Client: What surface does my nanobody cover on this DUF2147 domain-containing protein from Alphaproteobacteria?

Target: MRWLTVLLGLSLASAAWAEVDVPRDAACLLVVDGAEVIRGTCKFTPIDRDGSFTISGLNGKYFAYVLVGRPGRAEGFWNGTAYAGKAHYPLGDLYREDACWVNDRASVCAW

Starting nanobody: EVQLVESGGGVVQPGGSLRLSCVASRIIYSIKAMAWYRQTPGNQRDWLATILSRSIKEYADSVKGRFTVSRDNAKNTVYLQMNSLRPEDTALYYCRDLKRDYWGQGTLVTVSS

Here is the predicted structure of the unmutated complex.
Amino acid sequence: MRWLTVLLGLSLASAAWAEVDVPRDAACLLVVDGAEVIRGTCKFTPIDRDGSFTISGLNGKYFAYVLVGRPGRAEGFWNGTAYAGKAHYPLGDLYREDACWVNDRASVCAW
Amino acid sequence: EVQLVESGGGVVQPGGSLRLSCVASRIIYSIKAMAWYRQTPGNQRDWLATILSRSIKEYADSVKGRFTVSRDNAKNTVYLQMNSLRPEDTALYYCRDLKRDYWGQGTLVTVSS
Repeated sequence: MRWLTVLLGLSLASAAWAEVDVPRDAACLLVVDGAEVIRGTCKFTPIDRDGSFTISGLNGKYFAYVLVGRPGRAEGFWNGTAYAGKAHYPLGDLYREDACWVNDRASVCAW
Repeated sequence: EVQLVESGGGVVQPGGSLRLSCVASRIIYSIKAMAWYRQTPGNQRDWLATILSRSIKEYADSVKGRFTVSRDNAKNTVYLQMNSLRPEDTALYYCRDLKRDYWGQGTLVTVSS
């Protein structure tokens, strides 16, 4: 009696890792200076394996970046004006609170 | 501790080209989210270009179409290719690590006839 173990590469646990630069639907909140500029379904895009990401409203008006420099701390940026294609306007230093990155000016959340 | 080192500045005639490089002082640090700025005497640093990933790049209107930011992950280096240079592009050019808010020392670009 012979056991033939066919090691087909069906161990796809290494496949479909978090894909950087691949957008997916999420629920988002972007609040800046008391204004909710994104709320609801959005595009969420990981941009690094350290938890850095972008969010973009589906209407194309606003988007923001969260750039994680160390655990629990990030720099935020956003486009500042509806339909502006440049996100170099600072939100400042952000702190992690659950699903959100926050400071006294801004909240950037994704679920 | 990480230091950023810019290089590739120099003197060039109008219409010429230069490529600036920015590399981290420690090879084990990955350069990822980076931006380029320039500064003239008596003025604040002006944002020029940002690279967040291979697909996310942004440019100031004053340089769009003339400057291209890129990254070589194998060399841990970010580049600024500057084409069609003008005298008003004369400045000290800095790279910035956006995740850690580190700045380089700058490299001087002079565009003169």

Consultant: It covers strands bearing the target's Y65, L67 and F77, flanked by loops with acidic D21, D48 and D50 and basic K86. Numbering runs sequentially along each chain, not by an antibody scheme. All structures and binding effects here are computed, not measured.

Client: What does L52Y do? The binder's L52, in CDR2, rests against the target's I47, Y65 and L67.

Consultant: Predicted binding is much weaker, and no reliable pose emerges. Tyrosine's rigid ring and hydroxyl may fit poorly where leucine sits.

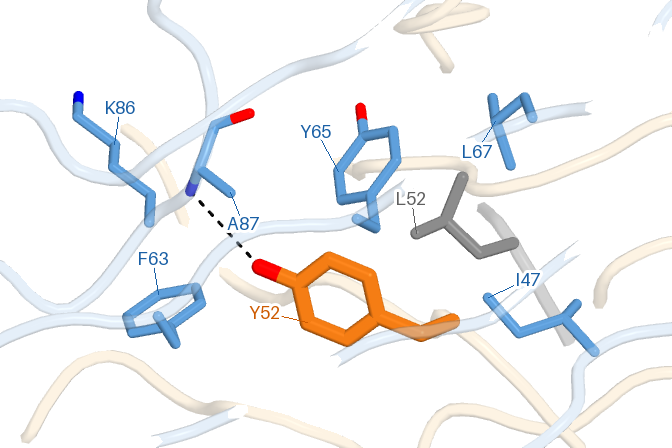
L52Y near the target's I47, Y65 and L67, with the old side chain gray, the new one orange and target residues blue. Here and below, any dashes link polar atoms that lie close in one sampled model; the text goes by what most predictions agree on, which may be fewer bonds.

Client: And A33G+L52W+R54D? Besides L52's contacts, A33 in CDR1 meets the target's L67, and R54 in CDR2 grazes its D21.

Consultant: This candidate is far less likely to bind, by the model, and its placement is uncertain. Tryptophan could crowd the site, or aspartate repel the target's D21, but the effects are inseparable.

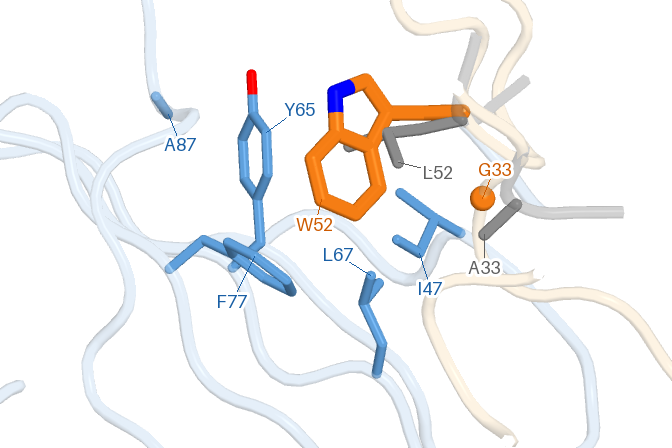
L52W and A33G, overlaid on the baseline pose, near the target's I47, Y65 and L67.

Client: What about K57I, where the CDR2 lysine makes no lasting target contact?

Consultant: It is predicted to improve binding and becomes the baseline. Isoleucine makes no lasting contact either, but the binder's Y59 gains a backbone hydrogen bond to the target's K86, while binder R100 approaches the like-charged target R70. Isoleucine favors extended backbone, so it may steady this stretch.

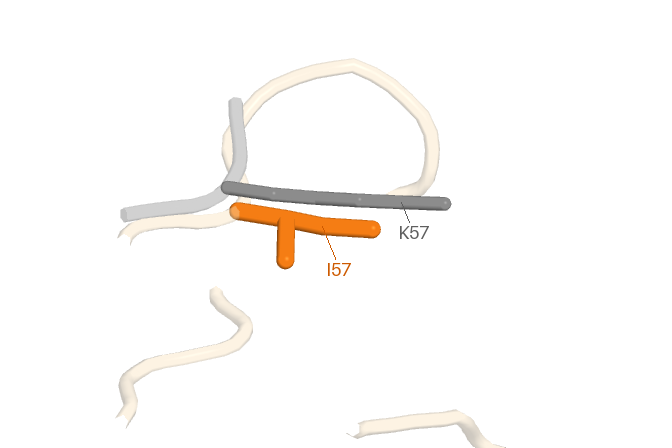
K57I, with no target residue close enough to draw.

Client: How does I56F+E58T+R100W compare? In CDR2, I56 leans on the target's Y65, while E58 lies against its Y65 and K86, hydrogen-bonding to Y65 and the A87 backbone. In CDR3, R100 touches the target's G69 and hydrogen-bonds to its backbone.

Consultant: Predicted binding is much weaker, with no dependable pose. Threonine may be too short for glutamate's bonds, though either new ring could also contribute.

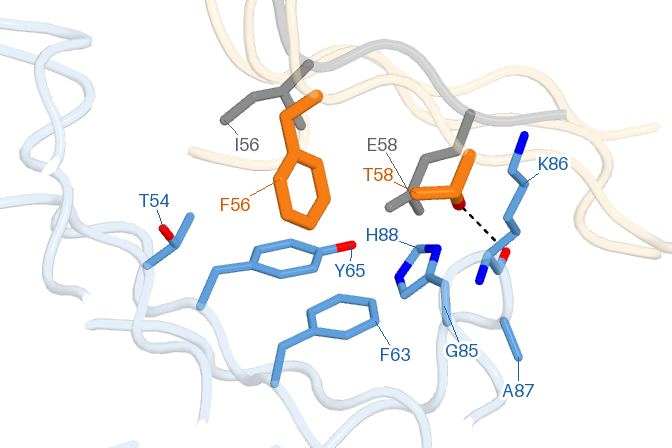
E58T and I56F near the target's Y65, K86 and A87.

Client: And E58L alone, replacing that glutamate beside the target's Y65, K86 and A87?

Consultant: It is predicted to impair binding severely, leaving the pose unresolved. Leucine can pack, but its side chain cannot hydrogen-bond. Since threonine also appears in a losing candidate, the position probably needs both reach and polarity.

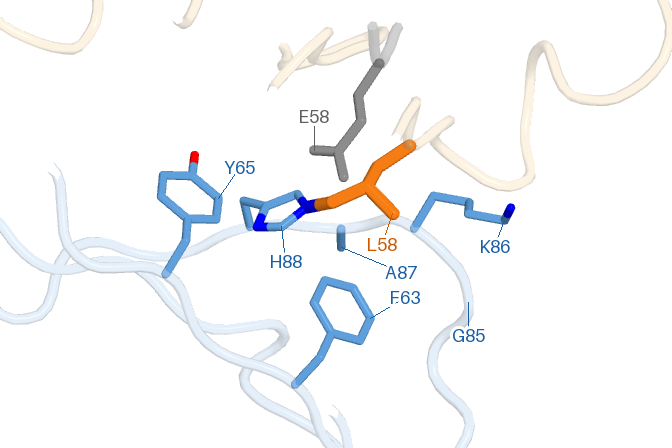
E58L near the target's Y65, K86 and A87.

Client: What about S53Y+R96K+R100P? S53 in CDR2 brushes the target's D21, R96 in CDR3 brushes its F77, and R100 bonds to its G69 backbone.

Consultant: By the model, this is much less likely to bind, and it has no clear placement. Proline could distort CDR3 and tyrosine could crowd the target's loops, but no single mutation can be blamed.

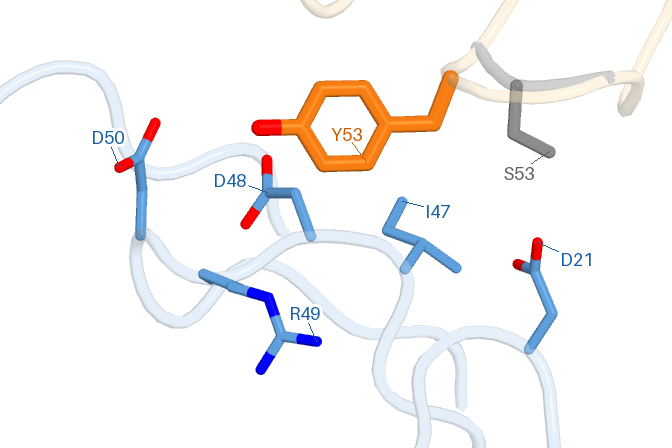
S53Y, overlaid on the baseline pose, near the target's D21, I47 and D48.

Client: In the baseline, the binder's A33 only just reaches the target's L67. What does A33W do?

Consultant: Predicted binding becomes far weaker, without a trustworthy pose. Light contact need not mean spare room, and tryptophan probably exceeds the space available.

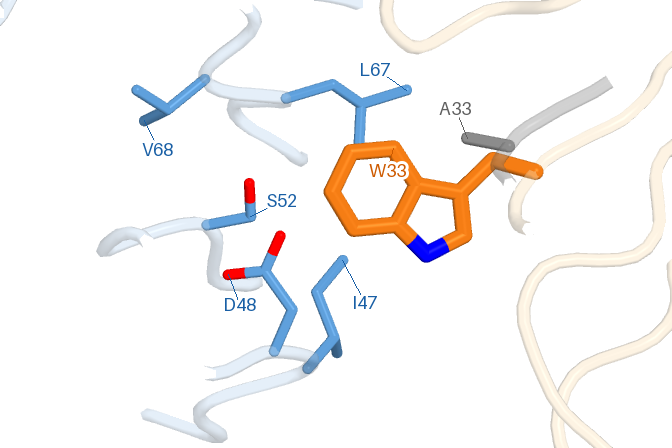
A33W near the target's I47, D48 and L67.

Client: And L52R, changing the leucine that lies on the target's Y65 and L67?

Consultant: It is predicted to impair binding sharply, and the complex is poorly defined. Burying a long, charged side chain against this largely nonpolar patch is probably costly.

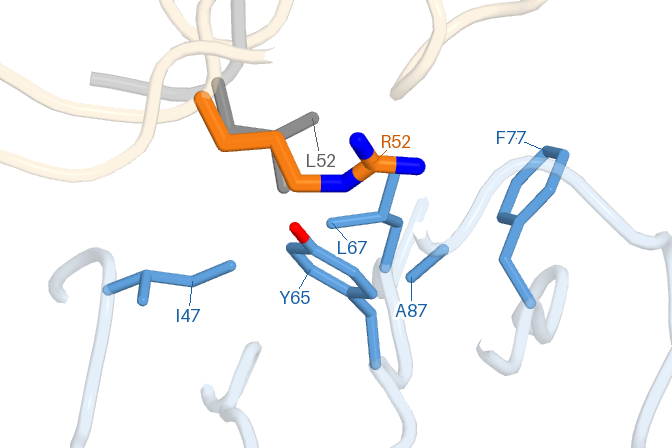
L52R near the target's I47, Y65 and L67.

Client: What about R100T alone? The arginine bonds to the target's G69 backbone and sits near its positive R70.

Consultant: Predicted binding is weaker. Threonine keeps no steady contact. The binder's Y59 loses its bond to target K86, and its K99 stops touching target G69, although its K32 gains a salt bridge to target D48. Arginine's reach seems worth the nearby like charge.

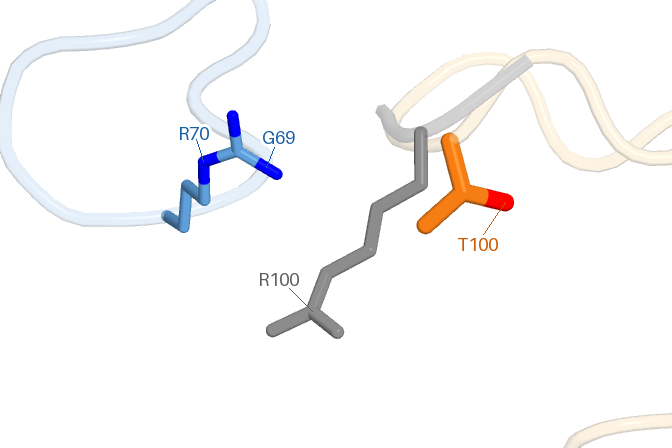
R100T near the target's G69 and R70.

Client: And D101N? This CDR3 aspartate skims the target's E75.

Consultant: The candidate is more likely to bind, by the model, so D101N joins K57I in the baseline. Asparagine still only skims E75, but the binder's Y102 gains a hydrogen bond to the target's R70. Removing a negative charge beside glutamate, while keeping shape and polarity, may help the loop settle.

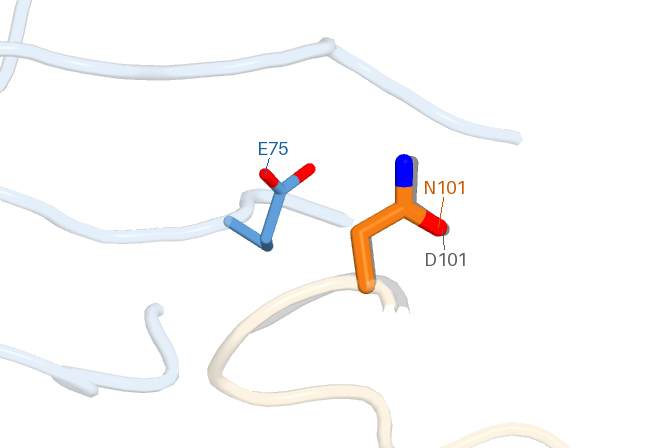
D101N near the target's E75.

Client: How does L52G fare, given leucine's packing against the target's Y65 and L67?

Consultant: Much weaker binding is predicted, with no settled pose. Glycine removes the packing side chain and may loosen the loop. Together with the larger replacements, this suggests a need for a closely fitting hydrophobic residue.

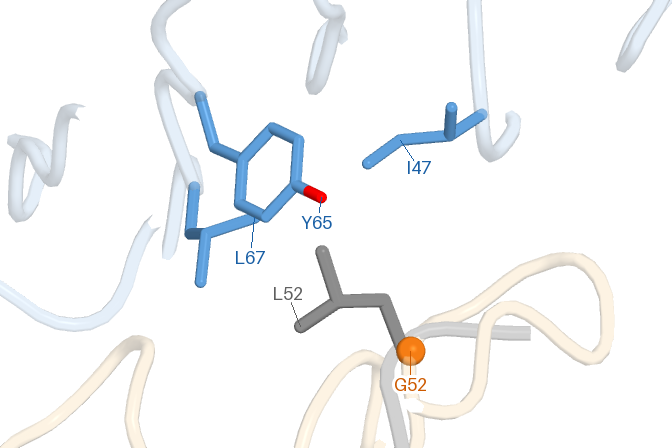
L52G, overlaid on the baseline pose, near the target's I47, Y65 and L67.

Client: What about K32R? That CDR1 lysine forms a salt bridge with the target's D50.

Consultant: Predicted binding is about the same, so the baseline keeps lysine. Arginine retains the charge but makes only glancing contact with D50, suggesting this particular bridge is not decisive.

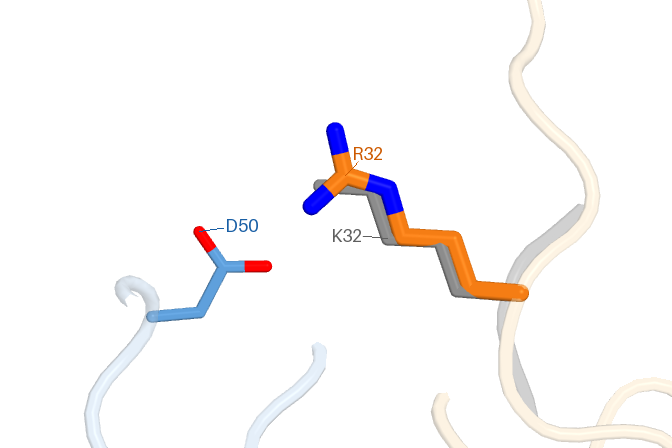
K32R near the target's D50.

Client: And I28D+S53N+R54A? I28 in CDR1 and R54 have no persistent contacts, while S53 lightly touches the target's D21 and I47.

Consultant: Together they are predicted to improve binding, and all three enter the baseline. The binder's N53 hydrogen-bonds to the target's D21 and I47 backbone, while its D28 and A54 make no steady contact. Asparagine's longer reach is a plausible explanation, but no candidate isolates it.

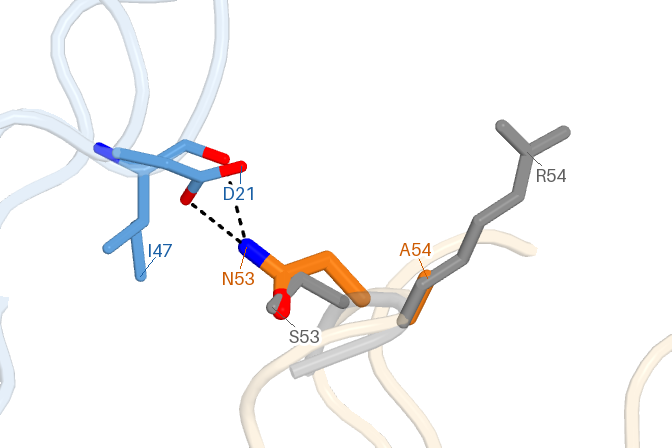
S53N and R54A near the target's D21 and I47.

Client: What does N53D+I56W+K99R do? N53 has those bonds, and I56 rests on the target's I47 and Y65. K99, in CDR3, forms salt bridges with the target's D48 and D50, lies along its L67, V68 and G69, and bonds to the V68 backbone.

Consultant: Predicted binding is far weaker, and no convincing pose remains. Aspartate would face the target's acidic D21, tryptophan adds bulk, and arginine may not fit lysine's niche. Any of these could matter.

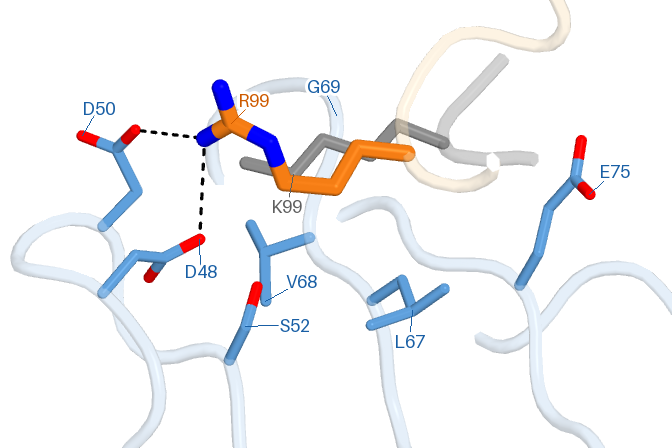
K99R near the target's D48, D50, L67 and V68.

Client: And L52V+R96S+R100Q? L52 contacts the target's Y65 and L67, R96 now packs against its F77, and R100 bonds to its G69 backbone.

Consultant: By the model, this candidate is far less likely to bind, and its orientation is uncertain. Each mutation shortens a contacting side chain, so lost reach is plausible, though their shares are unknown.

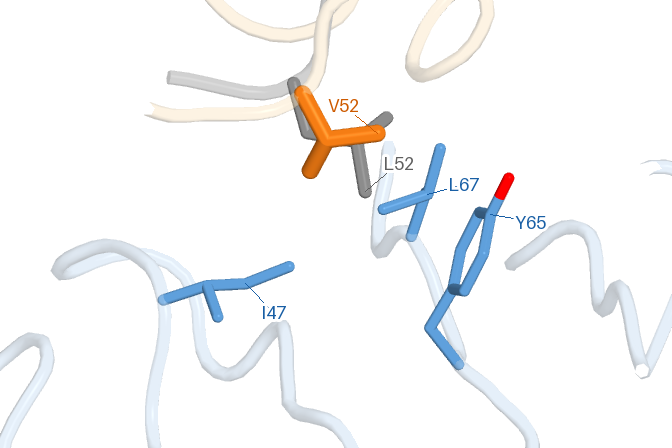
L52V near the target's I47, Y65 and L67.

Client: What about N101I, where the binder's asparagine just grazes the target's E75?

Consultant: It is predicted to impair binding greatly. Isoleucine also grazes E75, while the binder's R96 leaves the target's F77 and forms a salt bridge with E75. A branched, nonpolar residue may rearrange CDR3, but these contacts hardly explain so large a loss.

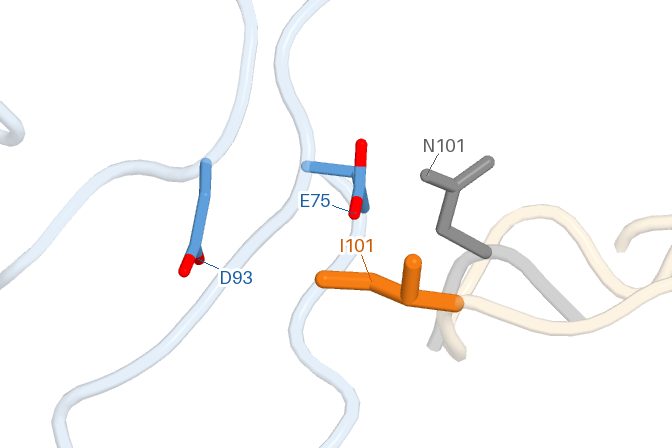
N101I near the target's E75 and D93.

Client: Which design comes out best overall?

Consultant: The one carrying I28D+S53N+R54A+K57I+D101N. Its predicted binding is much stronger than the starting nanobody's, and its interface is confidently modelled.

Final nanobody: EVQLVESGGGVVQPGGSLRLSCVASRIDYSIKAMAWYRQTPGNQRDWLATILNASIIEYADSVKGRFTVSRDNAKNTVYLQMNSLRPEDTALYYCRDLKRNYWGQGTLVTVSS

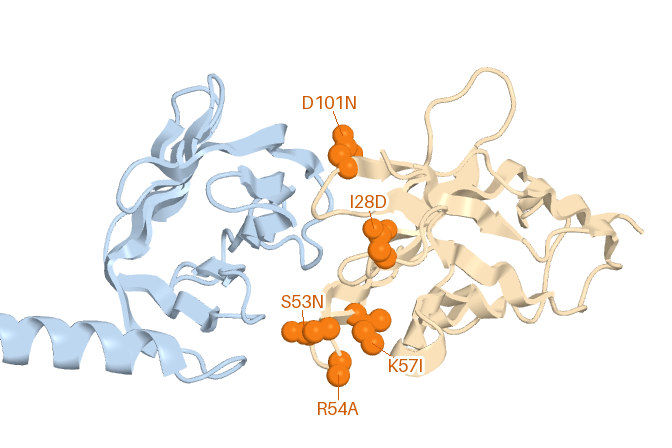
The whole final complex, with the target pale blue, the binder pale orange and side chains that differ from the start as orange spheres.

Client: So what does this target want from a binder?

Consultant: The predictions favor snug hydrophobic packing bordered by polar contacts. Binder L52, I56 and L98 cover the target's I47, Y65, L67 and F77, with leucine preferred at 52 and small alanine at 33. Binder E58 supplies hydrogen bonds to the target's Y65 and A87 backbone, while binder W47, Y59 and D61 engage its K86.

Along the acidic loops, the favored design has neutral N53 facing the target's D21 and positive K99 facing its D48 and D50, though neither is varied alone. Binder position 32 accepts lysine or arginine. In CDR3, R96 lies on the target's F77, long R100 reaches its G69 backbone, and neutral, polar N101 suits the spot beside its E75. Isoleucine is favored at binder position 57 despite lacking steady contact.

The predictions argue against tryptophan at binder position 33, bulk, charge or a gap at 52, leucine at 58, threonine at 100 and isoleucine at 101.